Interviewer: The target is protein-L-isoaspartate O-methyltransferase from Euryarchaeota: MAKEGRKGQDHSAPRRFPVHSDVREKSAQRRLADSVRHHPEVTDPRVVEAIAKVPRTLFVPLEQRMRALDDAALPIGDAQTISAPHMVAIMSSVLRLAPGHRVLEVGTGSGYHAAVLAEMVGPAGRVFSVETVPRLAERARRDLDAAGYPEVVVVQGDGGLGLPGEAPFDRISIAAACPDIPDPLLAQLKVGGRMVVPYGQKDCTLITIDRTEDGYTTTDHGRCLFVPLTGRYGAATAPASGSTHP

The starting binder is a nanobody: QVQLQESGGGLVQAGGSLRLSCTTSGFAFEVYGMSWFRQAPGEEREFVGAINSNGDSTDYADSVEGRFTISRDNAKNTFYLQMNSLKTEDTAVYYCARMLISSRRYRRLSAYDVWGQGTQVTVSS

Modelled complex:
């Protein structure tokens, strides 16, 4: 491990894998995962191991690299953010993921959460992720490939409509604030399946919706903040302030 | 687009019956609680009754309990108010409203994020 080529390393091959950054980055990823474990709503230790493994730095813009392994939401362009690792962990925990699950993510964003979901479901499972913004979808595809998750399927489109051709899903994760629960997504959820959604405009309640044989059950998991869902089921444009509501 | 549309209002004699419907679209009706409210001229909007998302739990204002029945048909995205033994004081505009998911204070107007335009019910003596 020569520094800048002064220690007898083969300087004629400058594009070799950077050994020092990999080791330090893996240590920092482990520290991040350990810090996330201490959140009381992070209830699935497998999520902690997924966070330790997924190279989050590859999913952030260069100007955010110094903060990539902080437990914080970060801007990624196009008025979007990469969710804080603890929020990713909470959402993945309450989903109750298992190996072999087929998972729909609505709002690919950076692709980071999709990679975490891919770790959780393993090679027998599959992650489908839908992103409205074309540039984000293209970047997420590249970053997922570079991070070692080429099996994640990224589709550009309106995520509130789901992916009917790939339905039904065992799990649905909505990575954006959702003031109106989209009925297409419930229709695409298996009986026995579960959805996690930040319910609201900006100040959200994180909820899970379980599909049972007889209907649906909703569980409240606390408050959260997310960017709004866009598309047909996104934030309402109607002027609710002028409504008949007192 | 999220929509709630009331229908079934009209003129009825005291002691009579009327059935209101609220047809919904643009959201996953089956995961929301729903309520009826009413507003008489010059009065504040008041709670009439509520039903949970599965339809297996209801609650009613004291003034209508025993006379009004709320039900829902999740397959038809429709929510109903059966009004029996109507009184002149039941005269009001009746509104259906969508309850915020997980709201516990459902008698409060702040528990509701979407409202219909209302349907007039007039009870003559």

How does it sit?

Designer: Every structure and outcome here is predicted, with no binding measured. Numbering runs sequentially along each chain; residues mentioned from 179 upward are the target's, the rest the binder's.

In CDR1, Ala28, Glu30, Val31 and Tyr32 cover a largely hydrophobic patch of Ile181, Leu186, Tyr199 and Tyr216. Ala28 and Tyr32 also hydrogen-bond to Ile181's backbone. In CDR3, Leu100 and Ile101 lie against Tyr199, while Arg98 forms a salt bridge with Asp180.

Interviewer: Is p.Glu30Phe + p.Tyr32Val an upgrade?

Designer: No, a predicted downgrade, with no reliable placement. Phenylalanine might suit Glu30's neighbours, Leu186 and Tyr216, but valine lacks the hydroxyl that links Tyr32 to Ile181, a plausible cost.

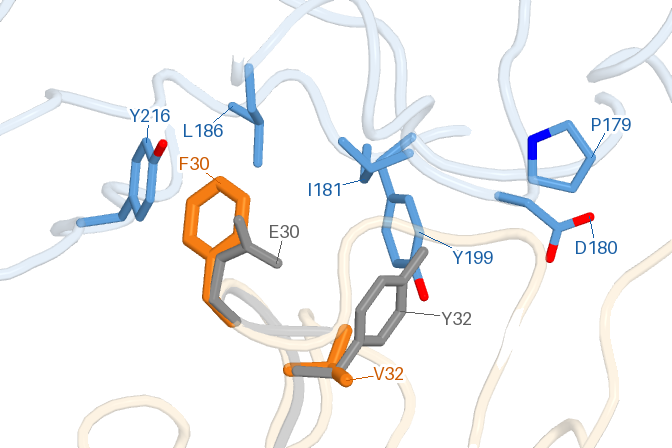
Mutations p.Glu30Phe + p.Tyr32Val overlaid on the earlier pose near Ile181, Leu186 and Tyr216, with old side chains gray, new ones orange and target residues blue. Each close-up shows one of several predicted models, with close polar atoms joined by dashes; a bond that most other predictions lack is treated as absent in the text.

Interviewer: Would p.Glu30Asn + p.Leu100Asp disrupt binding?

Designer: Yes, predicted binding is badly disrupted, and the pose becomes uncertain. Aspartate puts a charge where leucine meets Tyr199, and shedding its water may be costly, though Asn30 could contribute.

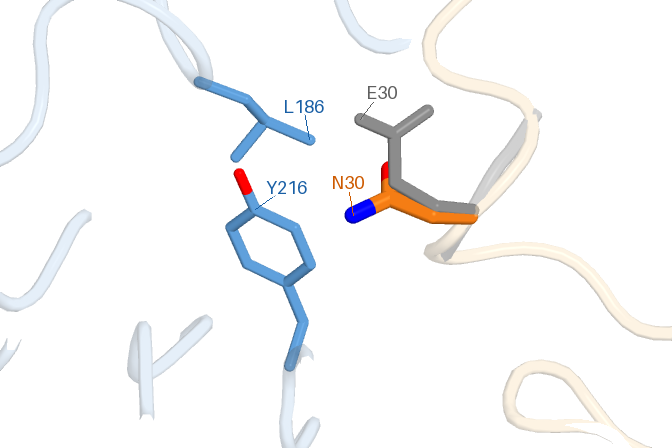
Mutation p.Glu30Asn overlaid on the earlier pose beside Leu186 and Tyr216.

Interviewer: My colleague thinks p.Ile101Phe + p.Leu109Gln binds more poorly than the current lead. Is that true?

Designer: Yes, far more poorly in the prediction, with no dependable pose. Ile101 nestles among Ile181, Tyr199, Ile207 and Thr218, where a ring may not fit. Leu109 has no lasting contact to lose.

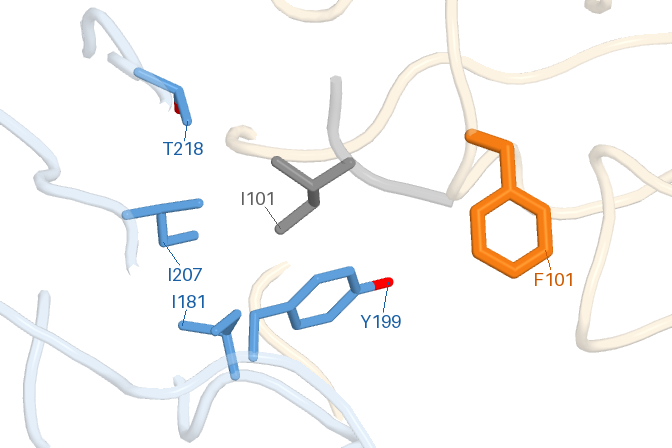
Mutation p.Ile101Phe overlaid on the earlier pose among Ile181, Tyr199, Ile207 and Thr218.

Interviewer: Should I expect p.Tyr32Asn + p.Ile101Leu to boost binding?

Designer: No, expect a decline. Leu101 keeps most of isoleucine's packing, but the shorter Asn32 loses Ile181 and Tyr199, and Ala28 also releases Ile181. That suggests a loosened CDR1.

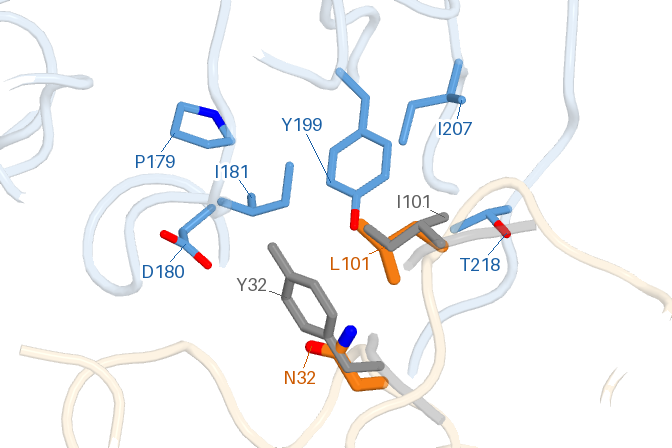
Mutations p.Tyr32Asn + p.Ile101Leu with Ile181, Tyr199 and Ile207.

Interviewer: Is p.Val31Ile + p.Arg98His predicted to bind more strongly?

Designer: No, it appears to bind much more weakly and cannot be placed reliably. Histidine, shorter and mostly neutral, probably cannot replace arginine's salt bridge to Asp180. Ile31 may also crowd valine's spot.

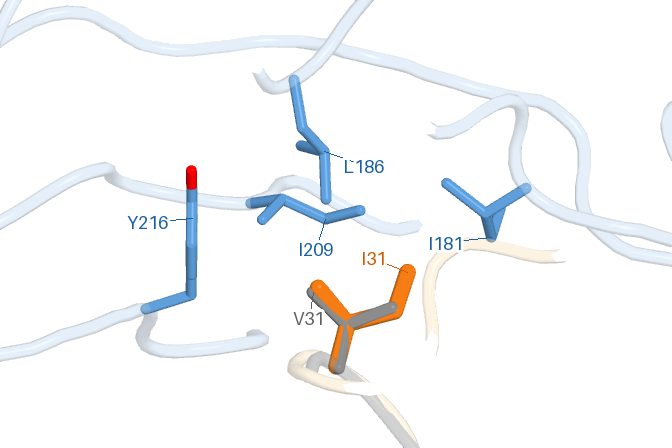
Mutation p.Val31Ile overlaid on the earlier pose near Ile181, Leu186 and Tyr216.

Interviewer: Is p.Leu100Ile + p.Arg108Ser expected to increase affinity?

Designer: Yes, an increase is expected, and this becomes the current lead. Ile100 keeps a hydrophobic contact with Tyr199, while binder Asp113 no longer sits near the like-charged Asp180, perhaps easing repulsion. Position 108 has no stable contact either way, but either mutation could be responsible.

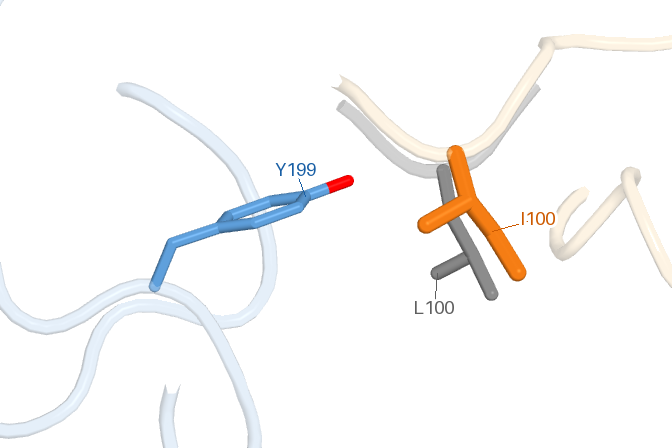
Mutation p.Leu100Ile beside Tyr199.

Interviewer: Is p.Ala28Thr + p.Glu30Ser an upgrade?

Designer: No, a large predicted downgrade. Thr28 hydrogen-bonds to Asp183 instead of Ile181, and Val31 and Tyr32 lose their packing against Ile181. Ser30 only grazes Tyr216. The new polar contacts seemingly cannot repay the lost packing.

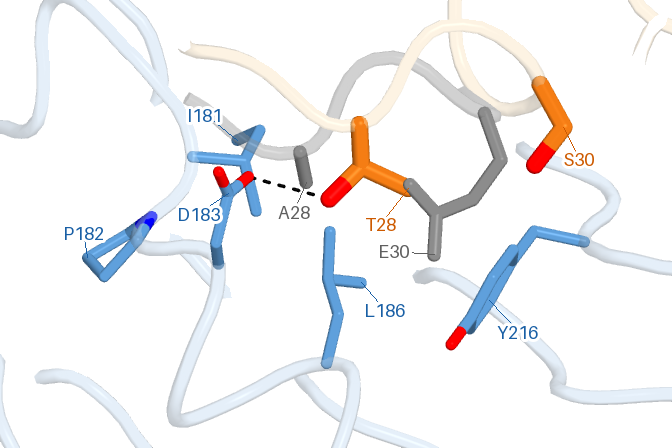
Mutations p.Ala28Thr + p.Glu30Ser with Ile181, Asp183 and Tyr216.

Interviewer: Would p.Gly26Ile + p.Phe27Tyr disrupt binding?

Designer: Yes, modelled binding suffers. Ile26 hardly reaches the target, while Tyr27 gains contacts with Asp180 and Asp183. However, Ala28's backbone bond moves from Ile181 to Asp183 and Glu30 leaves Leu186, apparently a poor trade here.

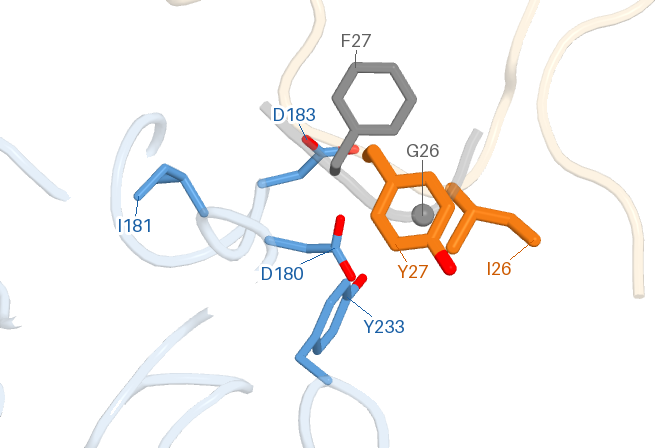
Mutations p.Gly26Ile + p.Phe27Tyr near Asp180, Asp183 and Tyr233.

Interviewer: My colleague expects p.Asn54Tyr + p.Ile100Gly to bind more poorly than the current lead. Your opinion?

Designer: The prediction agrees, by a wide margin, and offers no trustworthy pose. Glycine removes the side chain resting on Tyr199, a likely loss. Tyr54 also adds bulk in CDR2, where asparagine just brushes Tyr216.

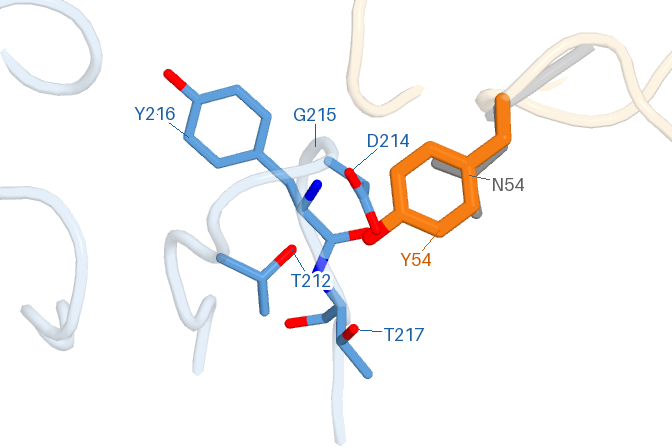
Mutation p.Asn54Tyr overlaid on the earlier pose near Asp214, Gly215 and Tyr216.

Interviewer: Should I expect a boost from p.Gly26Phe + p.Val31Ile?

Designer: No, expect a steep decline. Ile31 keeps valine's partners and Phe26 finds no steady one, but Ala28 loses its Ile181 bond, and both Ala28 and Glu30 leave Leu186. Added bulk or lost glycine flexibility may distort the loop.

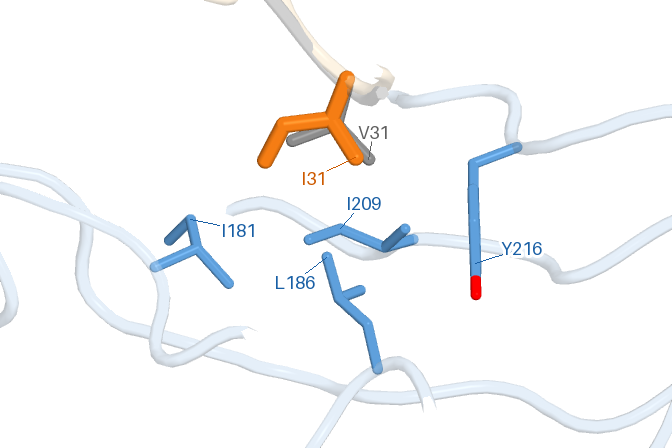
Mutation p.Val31Ile among Ile181, Leu186, Ile209 and Tyr216.

Interviewer: Is p.Gly26Thr + p.Ala28Ile predicted to bind more strongly?

Designer: No, it appears far weaker, without a convincing pose. Ala28 lies close against Ile181, Asp183 and Leu186, probably leaving little room for branching. Replacing Gly26 may hurt too.

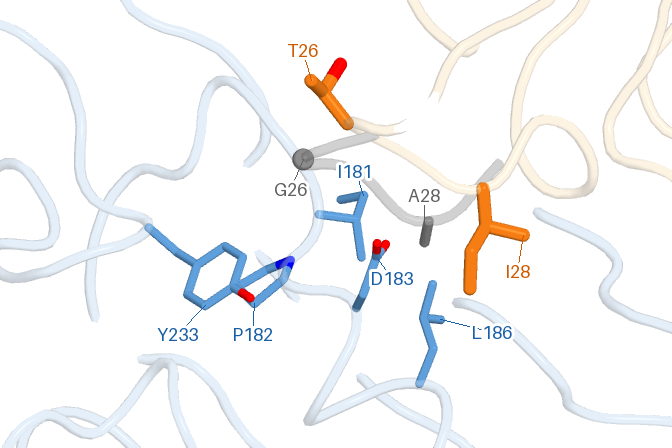
Mutations p.Gly26Thr + p.Ala28Ile near Ile181, Asp183 and Leu186.

Interviewer: Is p.Phe27Asn + p.Met99Gln expected to increase affinity?

Designer: Yes, an increase is expected, and both are carried forward. Where Phe27 skims the surface, Asn27 hydrogen-bonds to Asp180 through backbone and side chain, and rests against Asp183 and Tyr233. The pose shifts: Tyr32 also bonds to Asp180, and Ala28's backbone switches from Ile181 to Asp183. Supplying donors to these carboxylates plausibly outweighs Glu30 leaving Leu186 and nearing the like-charged Asp183. Position 99 makes no steady contact, though it could act indirectly.

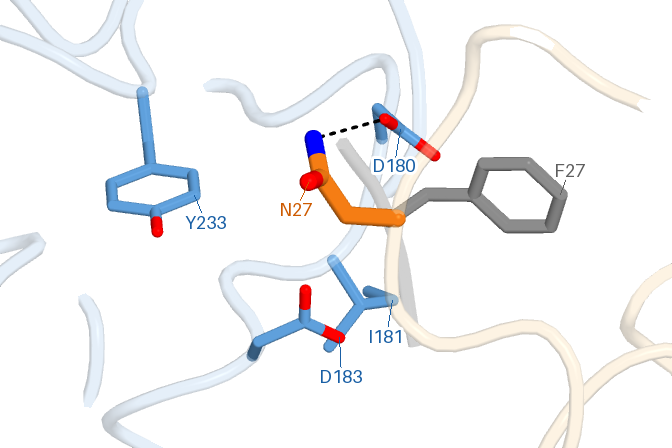
Mutation p.Phe27Asn with Asp180, Asp183 and Tyr233.

Interviewer: Is p.Glu30Tyr + p.Asn54Tyr an upgrade?

Designer: No, a predicted downgrade. Tyr30 replaces the charge conflict at Asp183 with a hydrogen bond and reaches Leu186, while Tyr54 adds packing against Asp214 and Tyr216. Asn27 loses its Asp183 contact, but otherwise the contacts don't explain the decline.

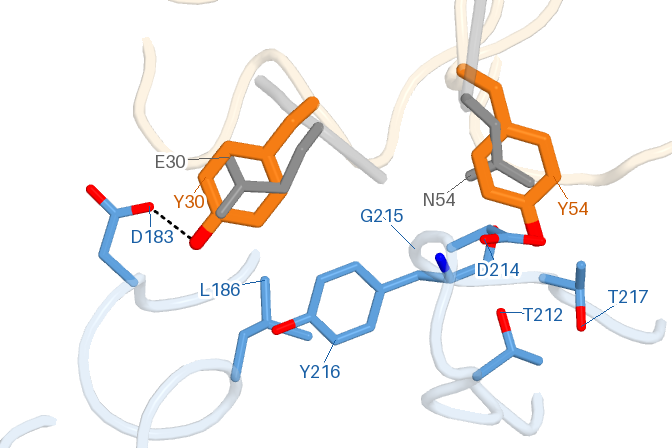
Mutations p.Glu30Tyr + p.Asn54Tyr with Asp183, Leu186, Asp214 and Tyr216.

Interviewer: Would p.Asn27Phe + p.Arg104Gly disrupt binding?

Designer: Yes, predicted binding weakens. Positions 27 and 32 lose their bonds to Asp180, and Ala28 bonds to Ile181 again. This reversal supports asparagine's value, although Gly104 also gives up arginine's faint contact with Asp220.

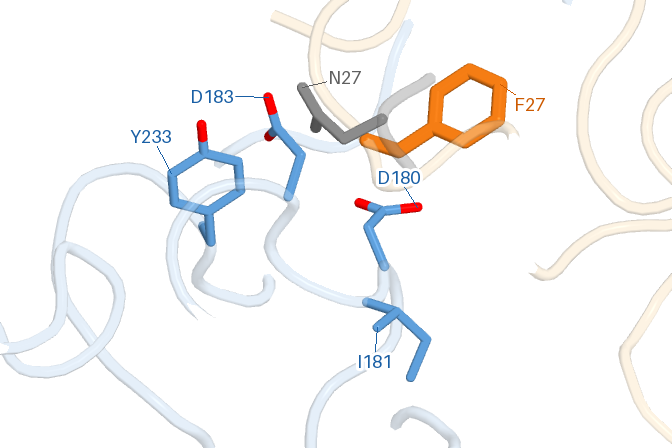
Mutation p.Asn27Phe near Asp180, Ile181 and Asp183.

Interviewer: Is my colleague right that p.Ser102Tyr + p.Arg104Ser binds more poorly than the current lead?

Designer: Yes, predicted binding is much poorer. Tyr102 spreads along Thr218, Thr219 and Asp220 but loses the bond from serine's backbone to Thr218. Ser104 removes a positive charge near Asp220. Both could matter, though the drop is larger than these contacts suggest.

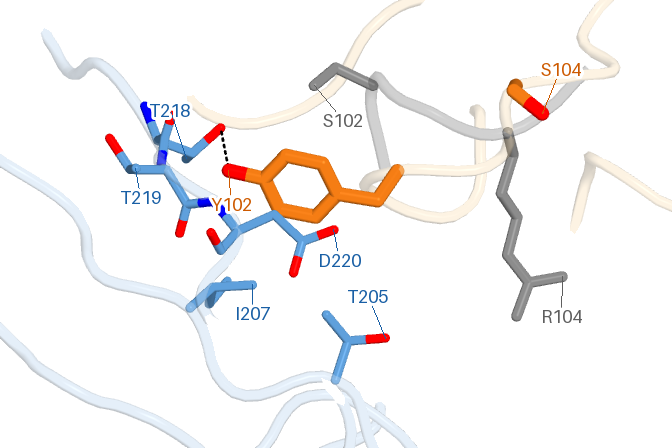
Mutations p.Ser102Tyr + p.Arg104Ser near Thr218 and Asp220, with the old binder overlaid on the new pose.

Interviewer: Should I expect p.Gly33Ala + p.Asp56Ser to boost binding?

Designer: Yes, a boost is predicted, making this the current lead. Neither position contacts the target steadily, before or after, yet Asn54 gains a hydrogen bond to Asp214's backbone, and Ser102 pairs backbone to backbone with Thr218. Alanine may stiffen its loop, and removing a negative charge may suit this acidic surface; the step doesn't separate them.

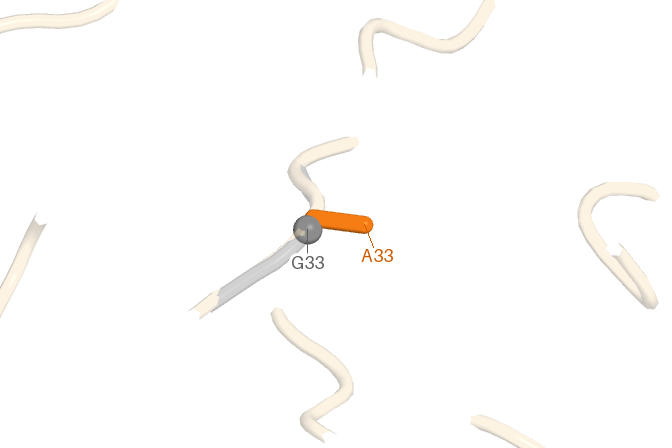
Mutation p.Gly33Ala, with no target residue close enough to draw.

Interviewer: Which design is best overall?

Designer: That one, predicted to be far better than the start. It carries p.Phe27Asn + p.Gly33Ala + p.Asp56Ser + p.Met99Gln + p.Leu100Ile + p.Arg108Ser, and its interface is modelled with confidence. Its sequence is: QVQLQESGGGLVQAGGSLRLSCTTSGNAFEVYAMSWFRQAPGEEREFVGAINSNGSSTDYADSVEGRFTISRDNAKNTFYLQMNSLKTEDTAVYYCARQIISSRRYRSLSAYDVWGQGTQVTVSS

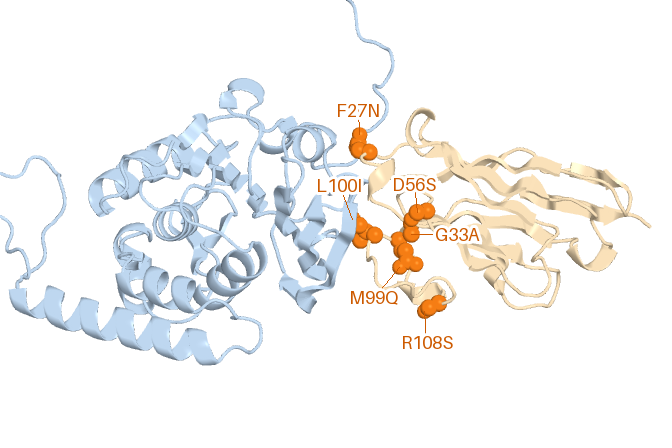
The final complex, target pale blue and binder pale orange, with side chains that differ from the start as orange spheres.

Interviewer: So what does this target want from a binder?

Designer: The predictions favor polar partners around Asp180: hydrogen-bond donors at Asn27 and Tyr32, and a positive charge at Arg98. They favor compact nonpolar residues on the neighbouring patch, with Ala28 against Ile181 and Leu186, and Val31 against Leu186 and Tyr216. In CDR3 they favor aliphatic packing, with Ile100 reaching Ile181, Tyr199, Ile207 and Thr218, and Ile101 meeting Ile207, followed by a small Ser102 pairing with the strand at Thr218.

They disfavor extra bulk at 26, 28 and 31, rings at 54, 101 and 102, shortening Tyr32 or Arg98, and aspartate or glycine at 100. Every variant replacing Glu30 or Arg104 also fares worse. Since all mutations come in pairs, these preferences are inferences. Judge a new side chain by what happens to its neighbours too, because added contacts can accompany weaker predicted binding.